Researcher: This site is mostly acidic side chains and exposed loop backbone, with a few nonpolar side chains, a histidine and an arginine among them. How does a small helical binder satisfy all that charge and still find something to pack against? The target is 8-oxo-dGTP diphosphatase from Verrucomicrobiota, and the binder is a 90-residue minibinder.
Target sequence: MSSSLPPVDVVCAVIRRGDLILLAKRPPGKRLAGMWEFPGGKVDPGETPDQALHREIMEELGCELTILQAGPAALHEYEWGSIRLFPFLCELKSESSEPCPHEHSELIWVFQKKLSRPDMAPADEPVIRWVATLA
Starting binder sequence: GLYFREEEIMKNMNPQQKKRFKLRLKYLKEQVKKYRKLRKSMSPEKKERMKKRIRKQFRILRKFVKKHSPGADPFMNEPEKQLEEALEDQ

The two are predicted to dock like this:
């Protein structure tokens, strides 16, 4: 029974501005409510991961990104199912609107060197380690 | 498609507010156009998921206009009716 479900593909944006990375707080009423994450979402059927990233970030934050680099995908197993997380290093386009939390309860900018936090969503831990390797 | 009197709506917005309005409106129009192009090939579940997203983006846009151009309601003439007509499954 348990071996028949493939992981759900999920993308996330590591949005960097100078030395700061944007984190978003998961809203009430969702799994892992109140934890911080890199913003993103599920890849729809027929989308590529980069298409899903642009869509999710526009819908959730109202901003436009330049993707600088794809990071390594990572599997994570939650009690309710597995995800395959595709992270992307991004920056805001020069003419983009500022991120606005239409979906999340809060946004914060944290120093890249201070991303290791006890309140981060578990699936994001490999992304934090990847970001630590970036200049 | 969706039609708003954009100049009247933006009349009292500052440049940053105009940029947010234009970007969100452009995105909304693109999503409605995409829905209308693909609706015959989508499953009922996919159609409903896409419509739900479009309605949410429309509500975000309306809240933005109400906050930053409060006298502009008449220039978004029958906005819910316009949206639902654009999303009809015909």
């Amino acid at each position: 029974m348990s071996s028949s479900l493939p992981p759900v593909d999920v993308v996330c944006a590591v949005i960097r501005r100078g030395d700061l990375i944007l984190l978003a707080k998961r809203p009430p009423g969702k799994r892992l409510a109140g934890m911080w994450e890199f913003p993103g979402g599920k890849v729809d059927p027929g989308e590529t991961p980069d298409q899903a990233l642009h869509r999710e970030i526009m819908e959730e934050l109202g901003c436009e990104l330049t993707i600088l680099q794809a990071g390594p995908a990572a599997l994570h197993e939650y009690e309710w199912g597995s995800i395959r997380l595709f992270p992307f290093l991004c920056e805001l386009k020069s003419e983009s609107s500022e991120p606005c939390p239409h979906e999340h309860s809060e946004l914060i900018w944290v120093f890249q060197k201070k991303l290791s936090r006890p309140d981060m969503a578990p699936a994001d831990e490999p992304v934090i380690r990847w970001v630590a390797t970036l200049a | 498609g969706l039609y708003f009197r954009e100049e009247e709506i933006m009349k009292n917005m500052n440049p940053q507010q105009k940029k947010r309005f234009k970007l969100r409106l452009k995105y909304l129009k693109e999503q409605v156009k995409k829905y209308r192009k693909l609706r015959k090939s989508m499953s009922p579940e996919k159609k409903e998921r896409m419509k739900k997203r479009i309605r949410k983006q429309f509500r975000i846009l309306r809240k933005f206009v109400k906050k930053h151009s409060p006298g502009a309601d008449p220039f978004m003439n029958e906005p819910e009716k316009q949206l639902e007509e654009a999303l009809e499954d015909q």

Modeller: One caution first: nothing here has been measured in the laboratory, and the structures and binding effects are all computed. In the starting model, binder helices 2 and 3 do the work. On helix 2, Lys19, Arg20, Leu23, Arg24 and Tyr27 face the target. On helix 3, Arg53 forms a salt bridge with target Asp44 but also sits near target Arg55, a like charge. Lys56, Gln57 and Ile60 line up beyond it.

Researcher: Start with Lys19Arg. The binder's Lys19 hydrogen-bonds to the backbone of target Glu95 and packs against Glu95 and Ser96. Can the Arg19 variant out-bind the working design?

Modeller: No, it is predicted to tie, so the starting design stays. Arg19 still packs on target Glu95, though the hydrogen bond is gone. Both side chains are positive, which probably suits this acidic stretch either way.

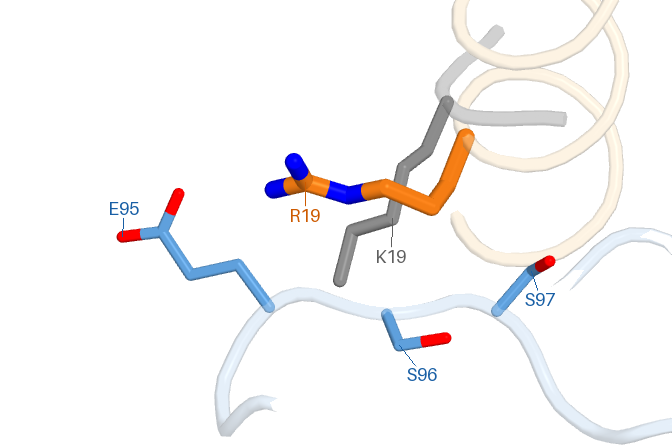
Lys19Arg beside target Glu95, Ser96 and Ser97, with the old side chain in gray, the new one in orange and the target's residues in blue. Only one of the repeated predictions is pictured each time, with dashes for its possible hydrogen bonds; the description keeps to bonds found in a majority of the models.

Researcher: Next is Arg24Leu. The binder's Arg24 hydrogen-bonds to the side chain of target His102. Does the variant gain or lose affinity for the target?

Modeller: It loses affinity, according to the model, and is not kept. Leu24 has no reliably predicted placement. A nonpolar side chain cannot replace the hydrogen bond, which is a likely reason.

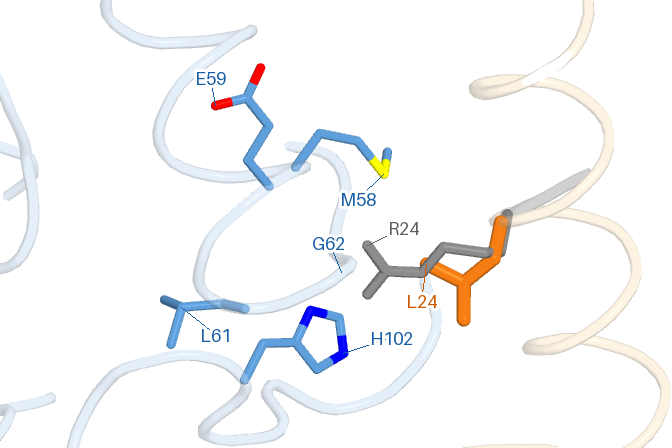
Arg24Leu near target Met58, Glu59, Leu61, Gly62 and His102.

Researcher: Now Arg20Lys. The binder's Arg20 packs on target Ser97. Following this substitution, how does the binder compare with the working design?

Modeller: It is expected to bind worse, so Arg20 remains. The position of Lys20 is uncertain in the model. Charge is preserved, so the loss may reflect the different size and shape of the side chain.

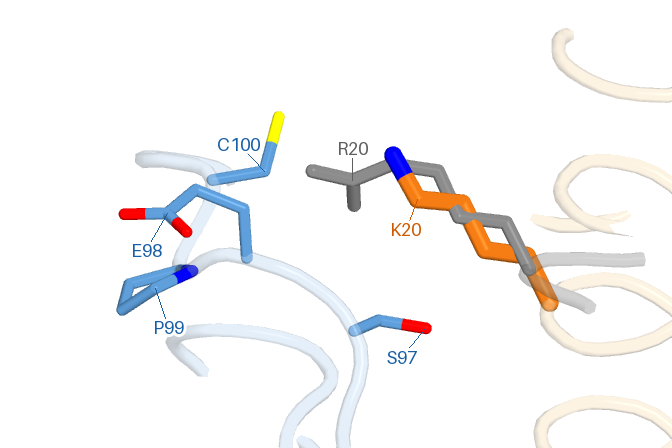
Arg20Lys near target Ser97, Glu98, Pro99 and Cys100.

Researcher: Back to position 24, this time Arg24Lys, which puts the same His102 hydrogen bond at stake but keeps the positive charge. Would the binder bind better or worse?

Modeller: Much worse, by prediction, and the working design is unchanged. Lys24 finds no dependable position. Positive charge alone seems not to be enough here.

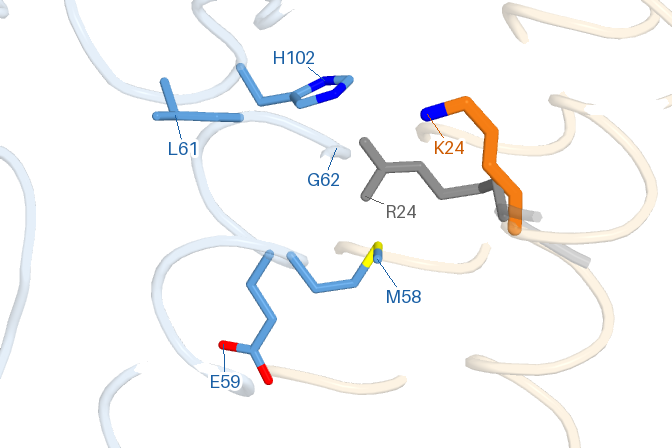
Arg24Lys near target Met58, Glu59, Leu61, Gly62 and His102.

Researcher: Then Arg24Ile, again replacing the residue that hydrogen-bonds to target His102. Can this variant out-bind the working design?

Modeller: No, it is predicted to fall short, and Arg24 stays. Ile24 does pack on His102. Elsewhere, binder Arg20 gains a hydrogen bond to the backbone of target Gly62 and Arg53 packs on target Arg55, while Lys19 loses its packing on Glu95. The nonpolar contact apparently does not make up for the lost hydrogen bond.

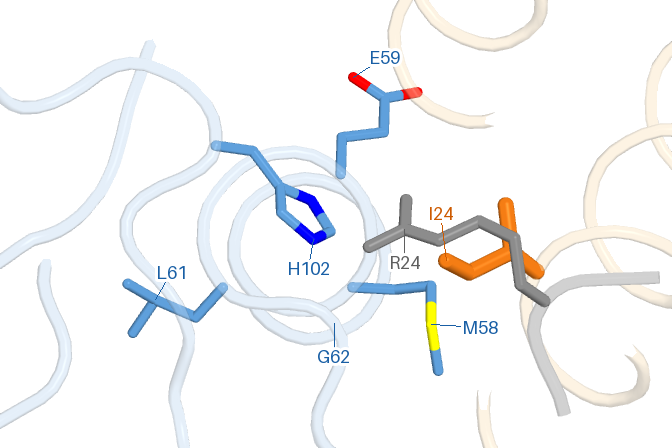
Arg24Ile near target Met58, Glu59, Leu61, Gly62 and His102.

Researcher: On helix 3, consider Ile60Leu. The binder's Ile60 packs on target His102. Does the variant gain or lose affinity?

Modeller: It loses affinity, and the predicted loss is large, so Ile60 is retained. Leu60 has no clear placement. The two residues are equally nonpolar and alike in size, so the difference probably lies in side-chain shape.

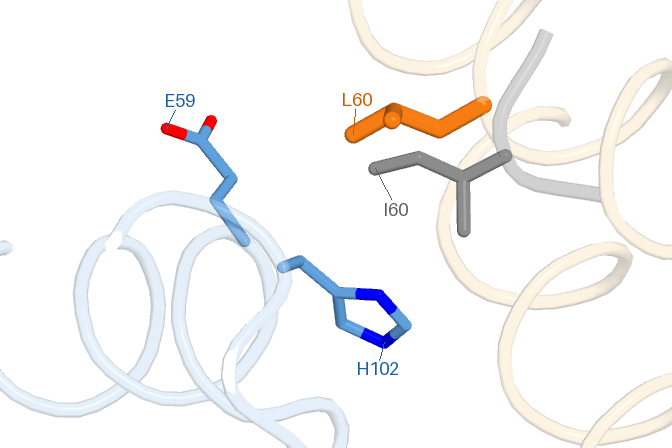
Ile60Leu near target Glu59 and His102.

Researcher: One turn back along that helix is Gln57Leu. The binder's Gln57 packs on target Glu59. How does the substituted binder compare with the working design?

Modeller: Far worse in the predictions, and it is set aside. Leu57 is not placed with any confidence. Swapping a polar side chain for a nonpolar one beside a charged glutamate is a plausible cause.

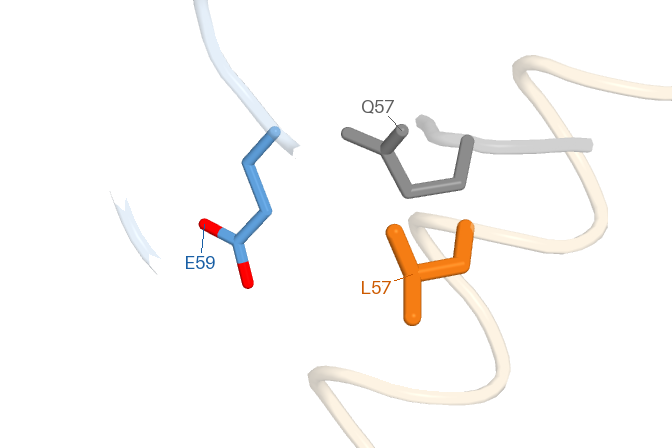
Gln57Leu beside target Glu59.

Researcher: Position 24 once more, with Arg24Asn. Arg24 still supplies the hydrogen bond to target His102. Would the binder bind better or worse?

Modeller: Neither; binding should be similar, and the working design stands. Asn24 makes only marginal contact with target Met58, Gly62 and His102. Binder Arg49, meanwhile, gains a salt bridge with target Asp44, which may offset the loss.

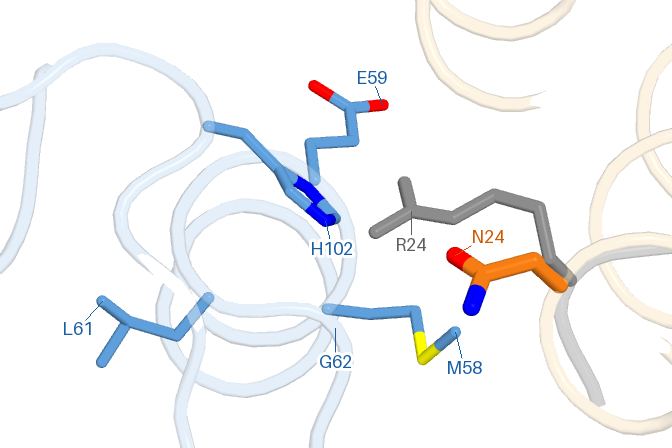
Arg24Asn near target Met58, Glu59, Leu61, Gly62 and His102.

Researcher: Now Tyr27Glu. The binder's Tyr27 packs on target Met58 and Glu59 and hydrogen-bonds to Glu59. Can the variant out-bind the working design?

Modeller: No, it is predicted to fall far short, so Tyr27 is kept. Glu27 has no settled position. It gives up the aromatic ring and brings a negative charge towards target Glu59, which likely repels it.

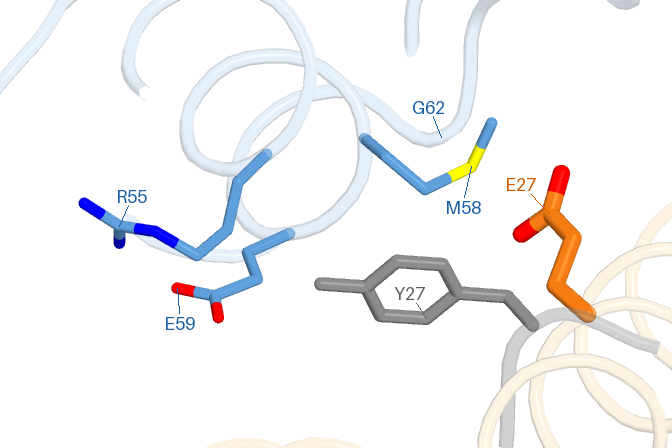
Tyr27Glu near target Arg55, Met58, Glu59 and Gly62.

Researcher: Three substitutions come together next: Arg24His, Tyr27Leu and Ile60Val. They replace the hydrogen bond to target His102, the Tyr27 contacts with Met58 and Glu59, and the Ile60 packing on His102. Does the variant gain or lose affinity?

Modeller: It loses affinity, by a wide margin in the model, and none of the three is carried forward. No new side chain is placed reliably. Losing the tyrosine's ring and hydroxyl may contribute, but the trial cannot divide the blame.

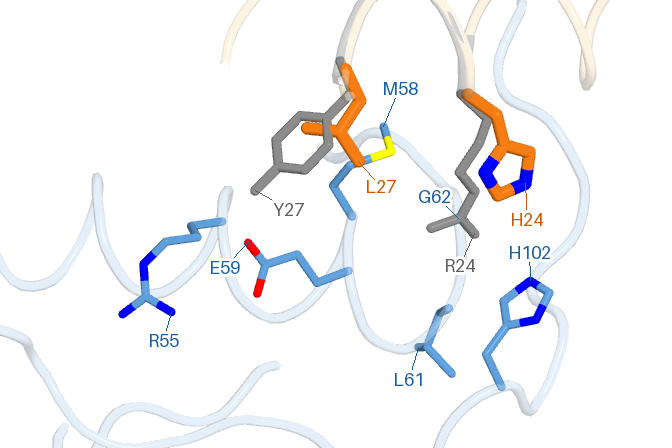
Arg24His and Tyr27Leu, laid onto the earlier design's pose, near target Arg55, Met58, Glu59, Leu61, Gly62 and His102.

Researcher: Another trio is Lys19Leu, Arg24Gly and Tyr27Leu. At stake are Lys19's contacts with target Glu95 and Ser96, Arg24's hydrogen bond to His102, and Tyr27's contacts with Met58 and Glu59. How does this binder compare?

Modeller: It is expected to bind far worse, and the working design holds. All three replacements are poorly defined in the model. Together they remove two positive charges from an acidic site, a probable handicap, though no single substitution can be held responsible.

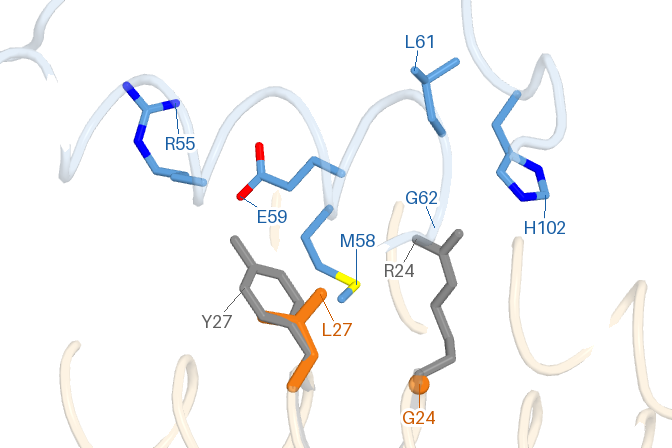
Arg24Gly and Tyr27Leu, laid onto the earlier design's pose, near target Arg55, Met58, Glu59, Leu61, Gly62 and His102.

Researcher: Away from the interface, take Glu7Leu on helix 1. Glu7 has no steady contact with the target. Would the binder bind better or worse?

Modeller: Better, by prediction, so Leu7 joins the working design. Leu7 does not touch the target either. Binder Arg49 now packs on target Asp44 and forms a salt bridge with it, but the contacts do not show how a change at position 7 brings that about.

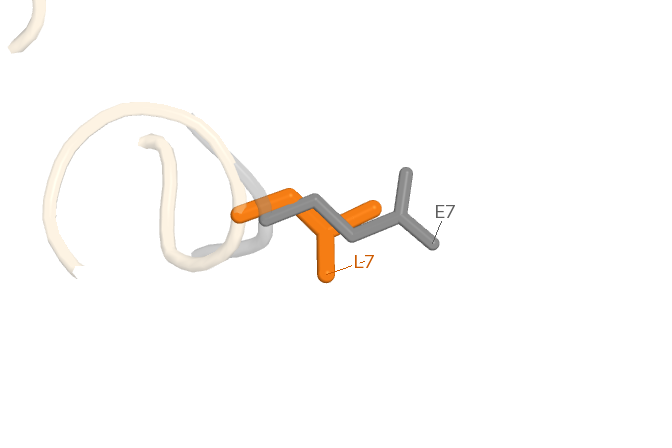
Glu7Leu on the binder, with no target residue close enough to be drawn.

Researcher: With Leu7 in place, Arg20 hydrogen-bonds to the backbone of target Glu98 and packs on Cys100. The next trial combines Arg20Asn, Arg24Ser and Tyr27His, so it also touches the hydrogen bond to His102 and the tyrosine's contacts with Met58 and Glu59. Can it out-bind the working design?

Modeller: No, it falls well short in the predictions, and the Leu7 design stays. None of the new side chains has a trustworthy placement. Two arginines give way to smaller, uncharged residues, which may weaken the attraction to this acidic surface; the separate effects remain unknown.

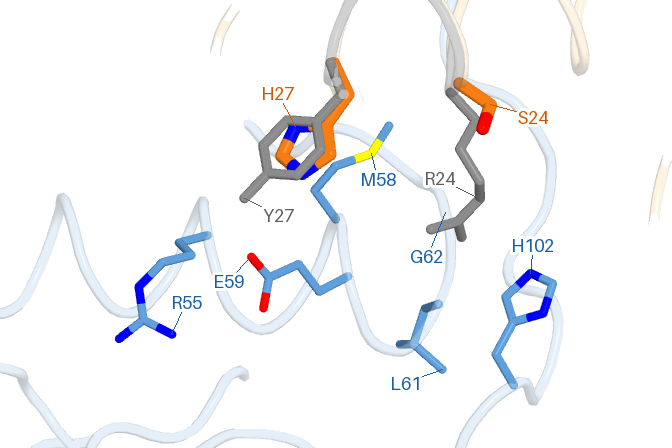
Arg24Ser and Tyr27His, laid onto the earlier design's pose, near target Arg55, Met58, Glu59, Leu61, Gly62 and His102.

Researcher: Consider Lys56Met. The binder's Lys56 forms a salt bridge with target Glu103. Does the variant gain or lose affinity?

Modeller: It loses affinity, with a large predicted drop, and Lys56 remains. Met56 has no well-defined position. An uncharged side chain cannot form the salt bridge, which probably explains much of the loss.

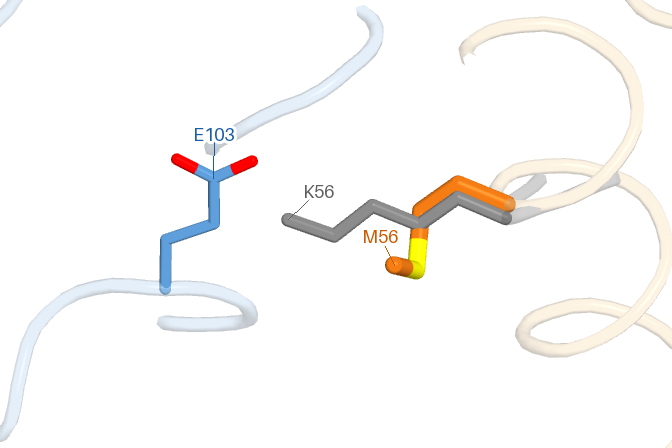
Lys56Met beside target Glu103.

Researcher: Ile60Lys puts a charge where Ile60 packs on target His102. How does it compare with the working design?

Modeller: It is predicted to bind far worse and is not adopted. The model leaves Lys60 without a firm placement. The nonpolar contact with His102 is probably what is missed.

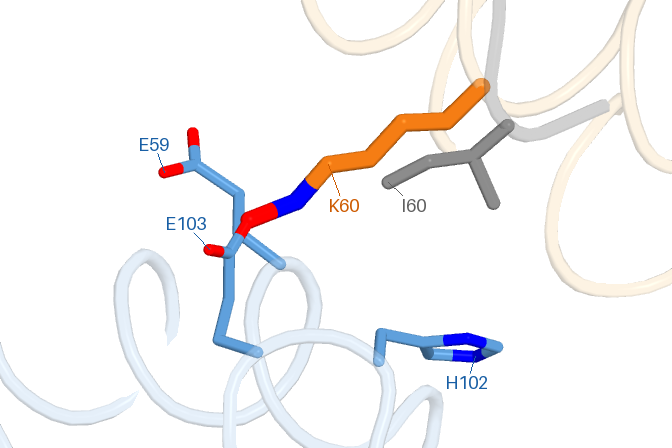
Ile60Lys near target Glu59, His102 and Glu103.

Researcher: Now Arg20Gln, Phe64Met and Asp73Ala together. Arg20 hydrogen-bonds to the backbone of target Glu98 and packs on Cys100; Phe64 and Asp73 have no steady target contacts. Would the binder bind better or worse?

Modeller: Better, the model suggests, and all three enter the working design alongside Leu7. Gln20 hydrogen-bonds to the backbone of target Gly62 and Glu98 and to the side chain of Ser97, and packs on Gly62 and Ser97. Met64 only grazes His102, and Ala73 touches nothing on the target. Arg24 gains a hydrogen bond to the backbone of Glu59, and Lys56 packs on Glu103. Gln20's polar contacts are a likely contributor, but the three substitutions are never separated.

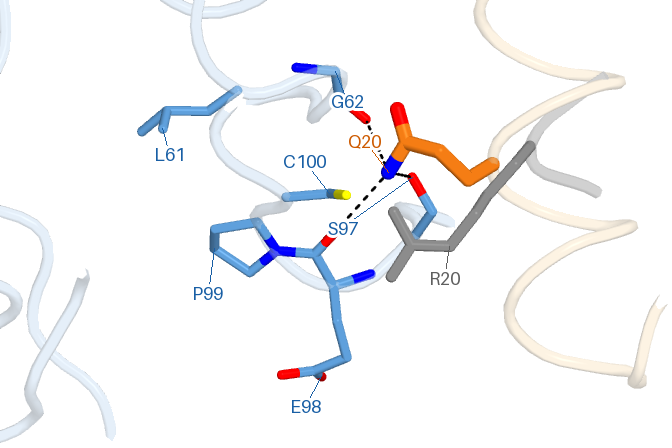
Arg20Gln near target Leu61, Gly62, Ser97, Glu98, Pro99 and Cys100.

Researcher: From that design, Leu23Met. The binder's Leu23 packs on target Met58 and Glu64. Can the variant out-bind the working design?

Modeller: Yes, it is predicted to, and Met23 is carried forward. It keeps both contacts and adds Ser96, perhaps because methionine is longer. Arg24 also gains a hydrogen bond to the backbone of target Cys100, and binder Lys63 packs on His102.

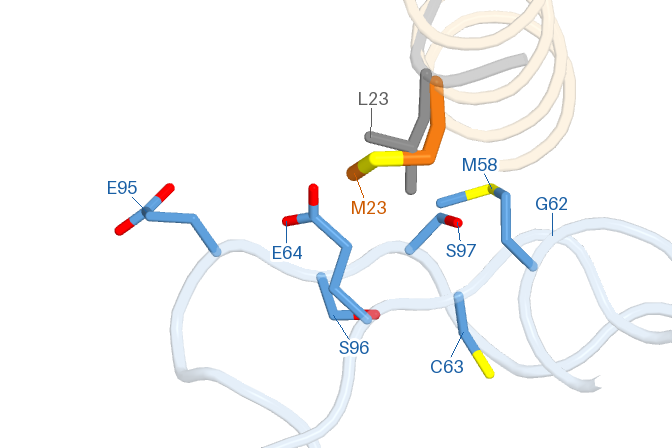
Leu23Met near target Met58, Gly62, Cys63, Glu64, Glu95, Ser96 and Ser97.

Researcher: The next trio is Lys19Val, Met23Ile and Arg24Lys. Lys19 now hydrogen-bonds to the backbone of target Ser96 and packs on Ser97. Met23 packs on Met58, Glu64 and Ser96. Arg24 hydrogen-bonds to the backbone of Glu59 and Cys100 and packs on Gly62. Does the variant gain or lose affinity?

Modeller: It loses affinity in the predictions, so the Met23 design stands. Val19 has only a slight contact with target Ser97, and Ile23 keeps Met58 alone. Lys24 hydrogen-bonds to the backbone of Met58 and Glu59 and packs on His102. Gln20 also reaches His102, with a hydrogen bond and packing, and Arg49 shifts its packing from Asp44 to Pro45. Lys63 loses His102. The shorter side chains at 19 and 23 may reach less of the target, but the shares are unresolved.

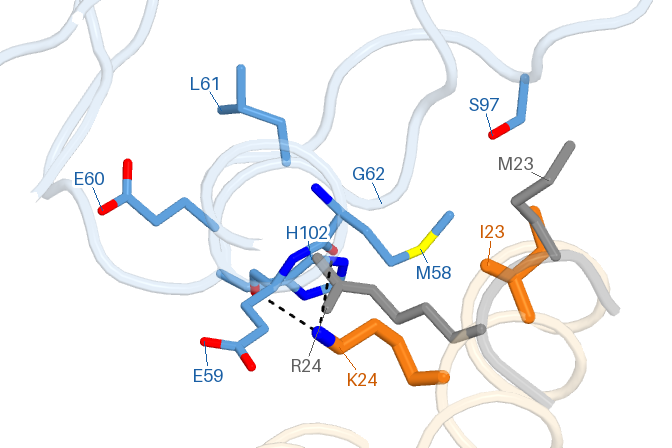
Met23Ile and Arg24Lys near target Met58, Glu59, Glu60, Leu61, Gly62, Ser97 and His102.

Researcher: Finally for position 60, Ile60His, which again replaces the isoleucine packed on target His102. How does it compare with the working design?

Modeller: It is expected to bind worse, and Ile60 stays. His60 still packs on His102, but binder Lys63 loses its contact there. A more polar side chain may simply suit this spot less well.

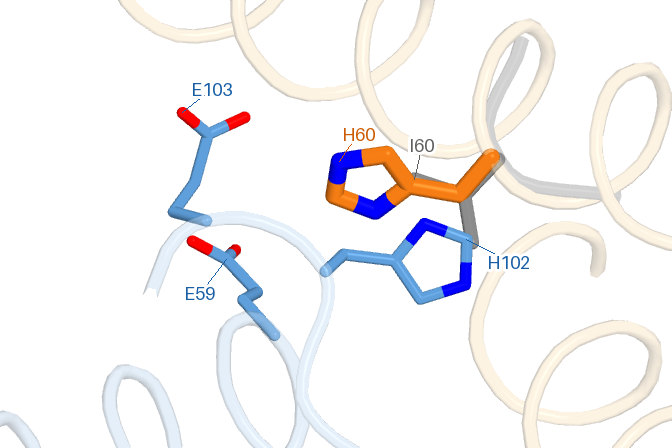
Ile60His near target Glu59, His102 and Glu103.

Researcher: Which design is best overall, and how far has it moved from the start?

Modeller: The best is the Met23 design, which carries Glu7Leu, Arg20Gln, Leu23Met, Phe64Met and Asp73Ala. It is predicted to bind far better than the starting design, and its modelled interface is confident.
Final binder sequence: GLYFRELEIMKNMNPQQKKQFKMRLKYLKEQVKKYRKLRKSMSPEKKERMKKRIRKQFRILRKMVKKHSPGAAPFMNEPEKQLEEALEDQ

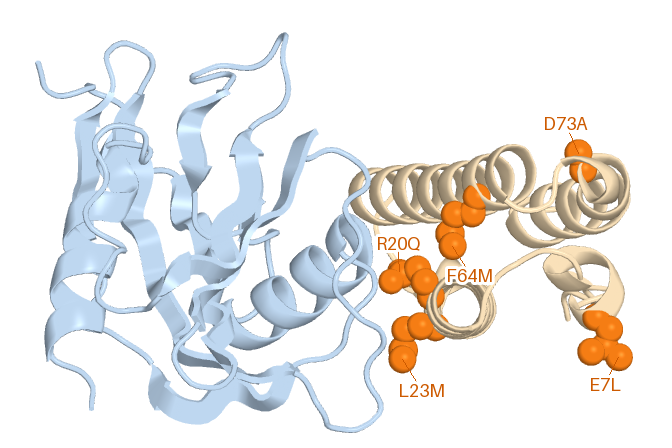
The whole final complex, with the target in pale blue, the binder in pale orange and the side chains that differ from the start as orange spheres.

Researcher: So what does this target want from a binder?

Modeller: The predictions favor two helices that answer acidic residues with positive or polar side chains, and place nonpolar or aromatic ones at a few chosen points. On the binder, Tyr27 covers target Met58 and Glu59; a glutamate there is strongly disfavored, while leucine and histidine fail only in combinations. Position 60 wants isoleucine against His102, as leucine, lysine and histidine all do worse. Lys56 should stay positive for Glu103, and Gln57 should not become leucine beside Glu59.

Position 24 favors arginine. Lysine, leucine and isoleucine each lose on their own, although asparagine ties. Position 23 favors methionine over leucine. Position 19 accepts lysine or arginine. At position 20, lysine does worse than arginine, and glutamine arrives in an improved trio, so its own share is unproven. Arg49 and Arg53 both pair with target Asp44, but neither is tested by substitution.

What to avoid is negative charge facing the target's glutamates, and nonpolar replacements for side chains that hydrogen-bond or form salt bridges. Matching charge alone is no guarantee, as lysine at 20 and 24 shows. The gain from Leu7 is a reminder that a residue far from the interface can matter for reasons the contacts do not reveal.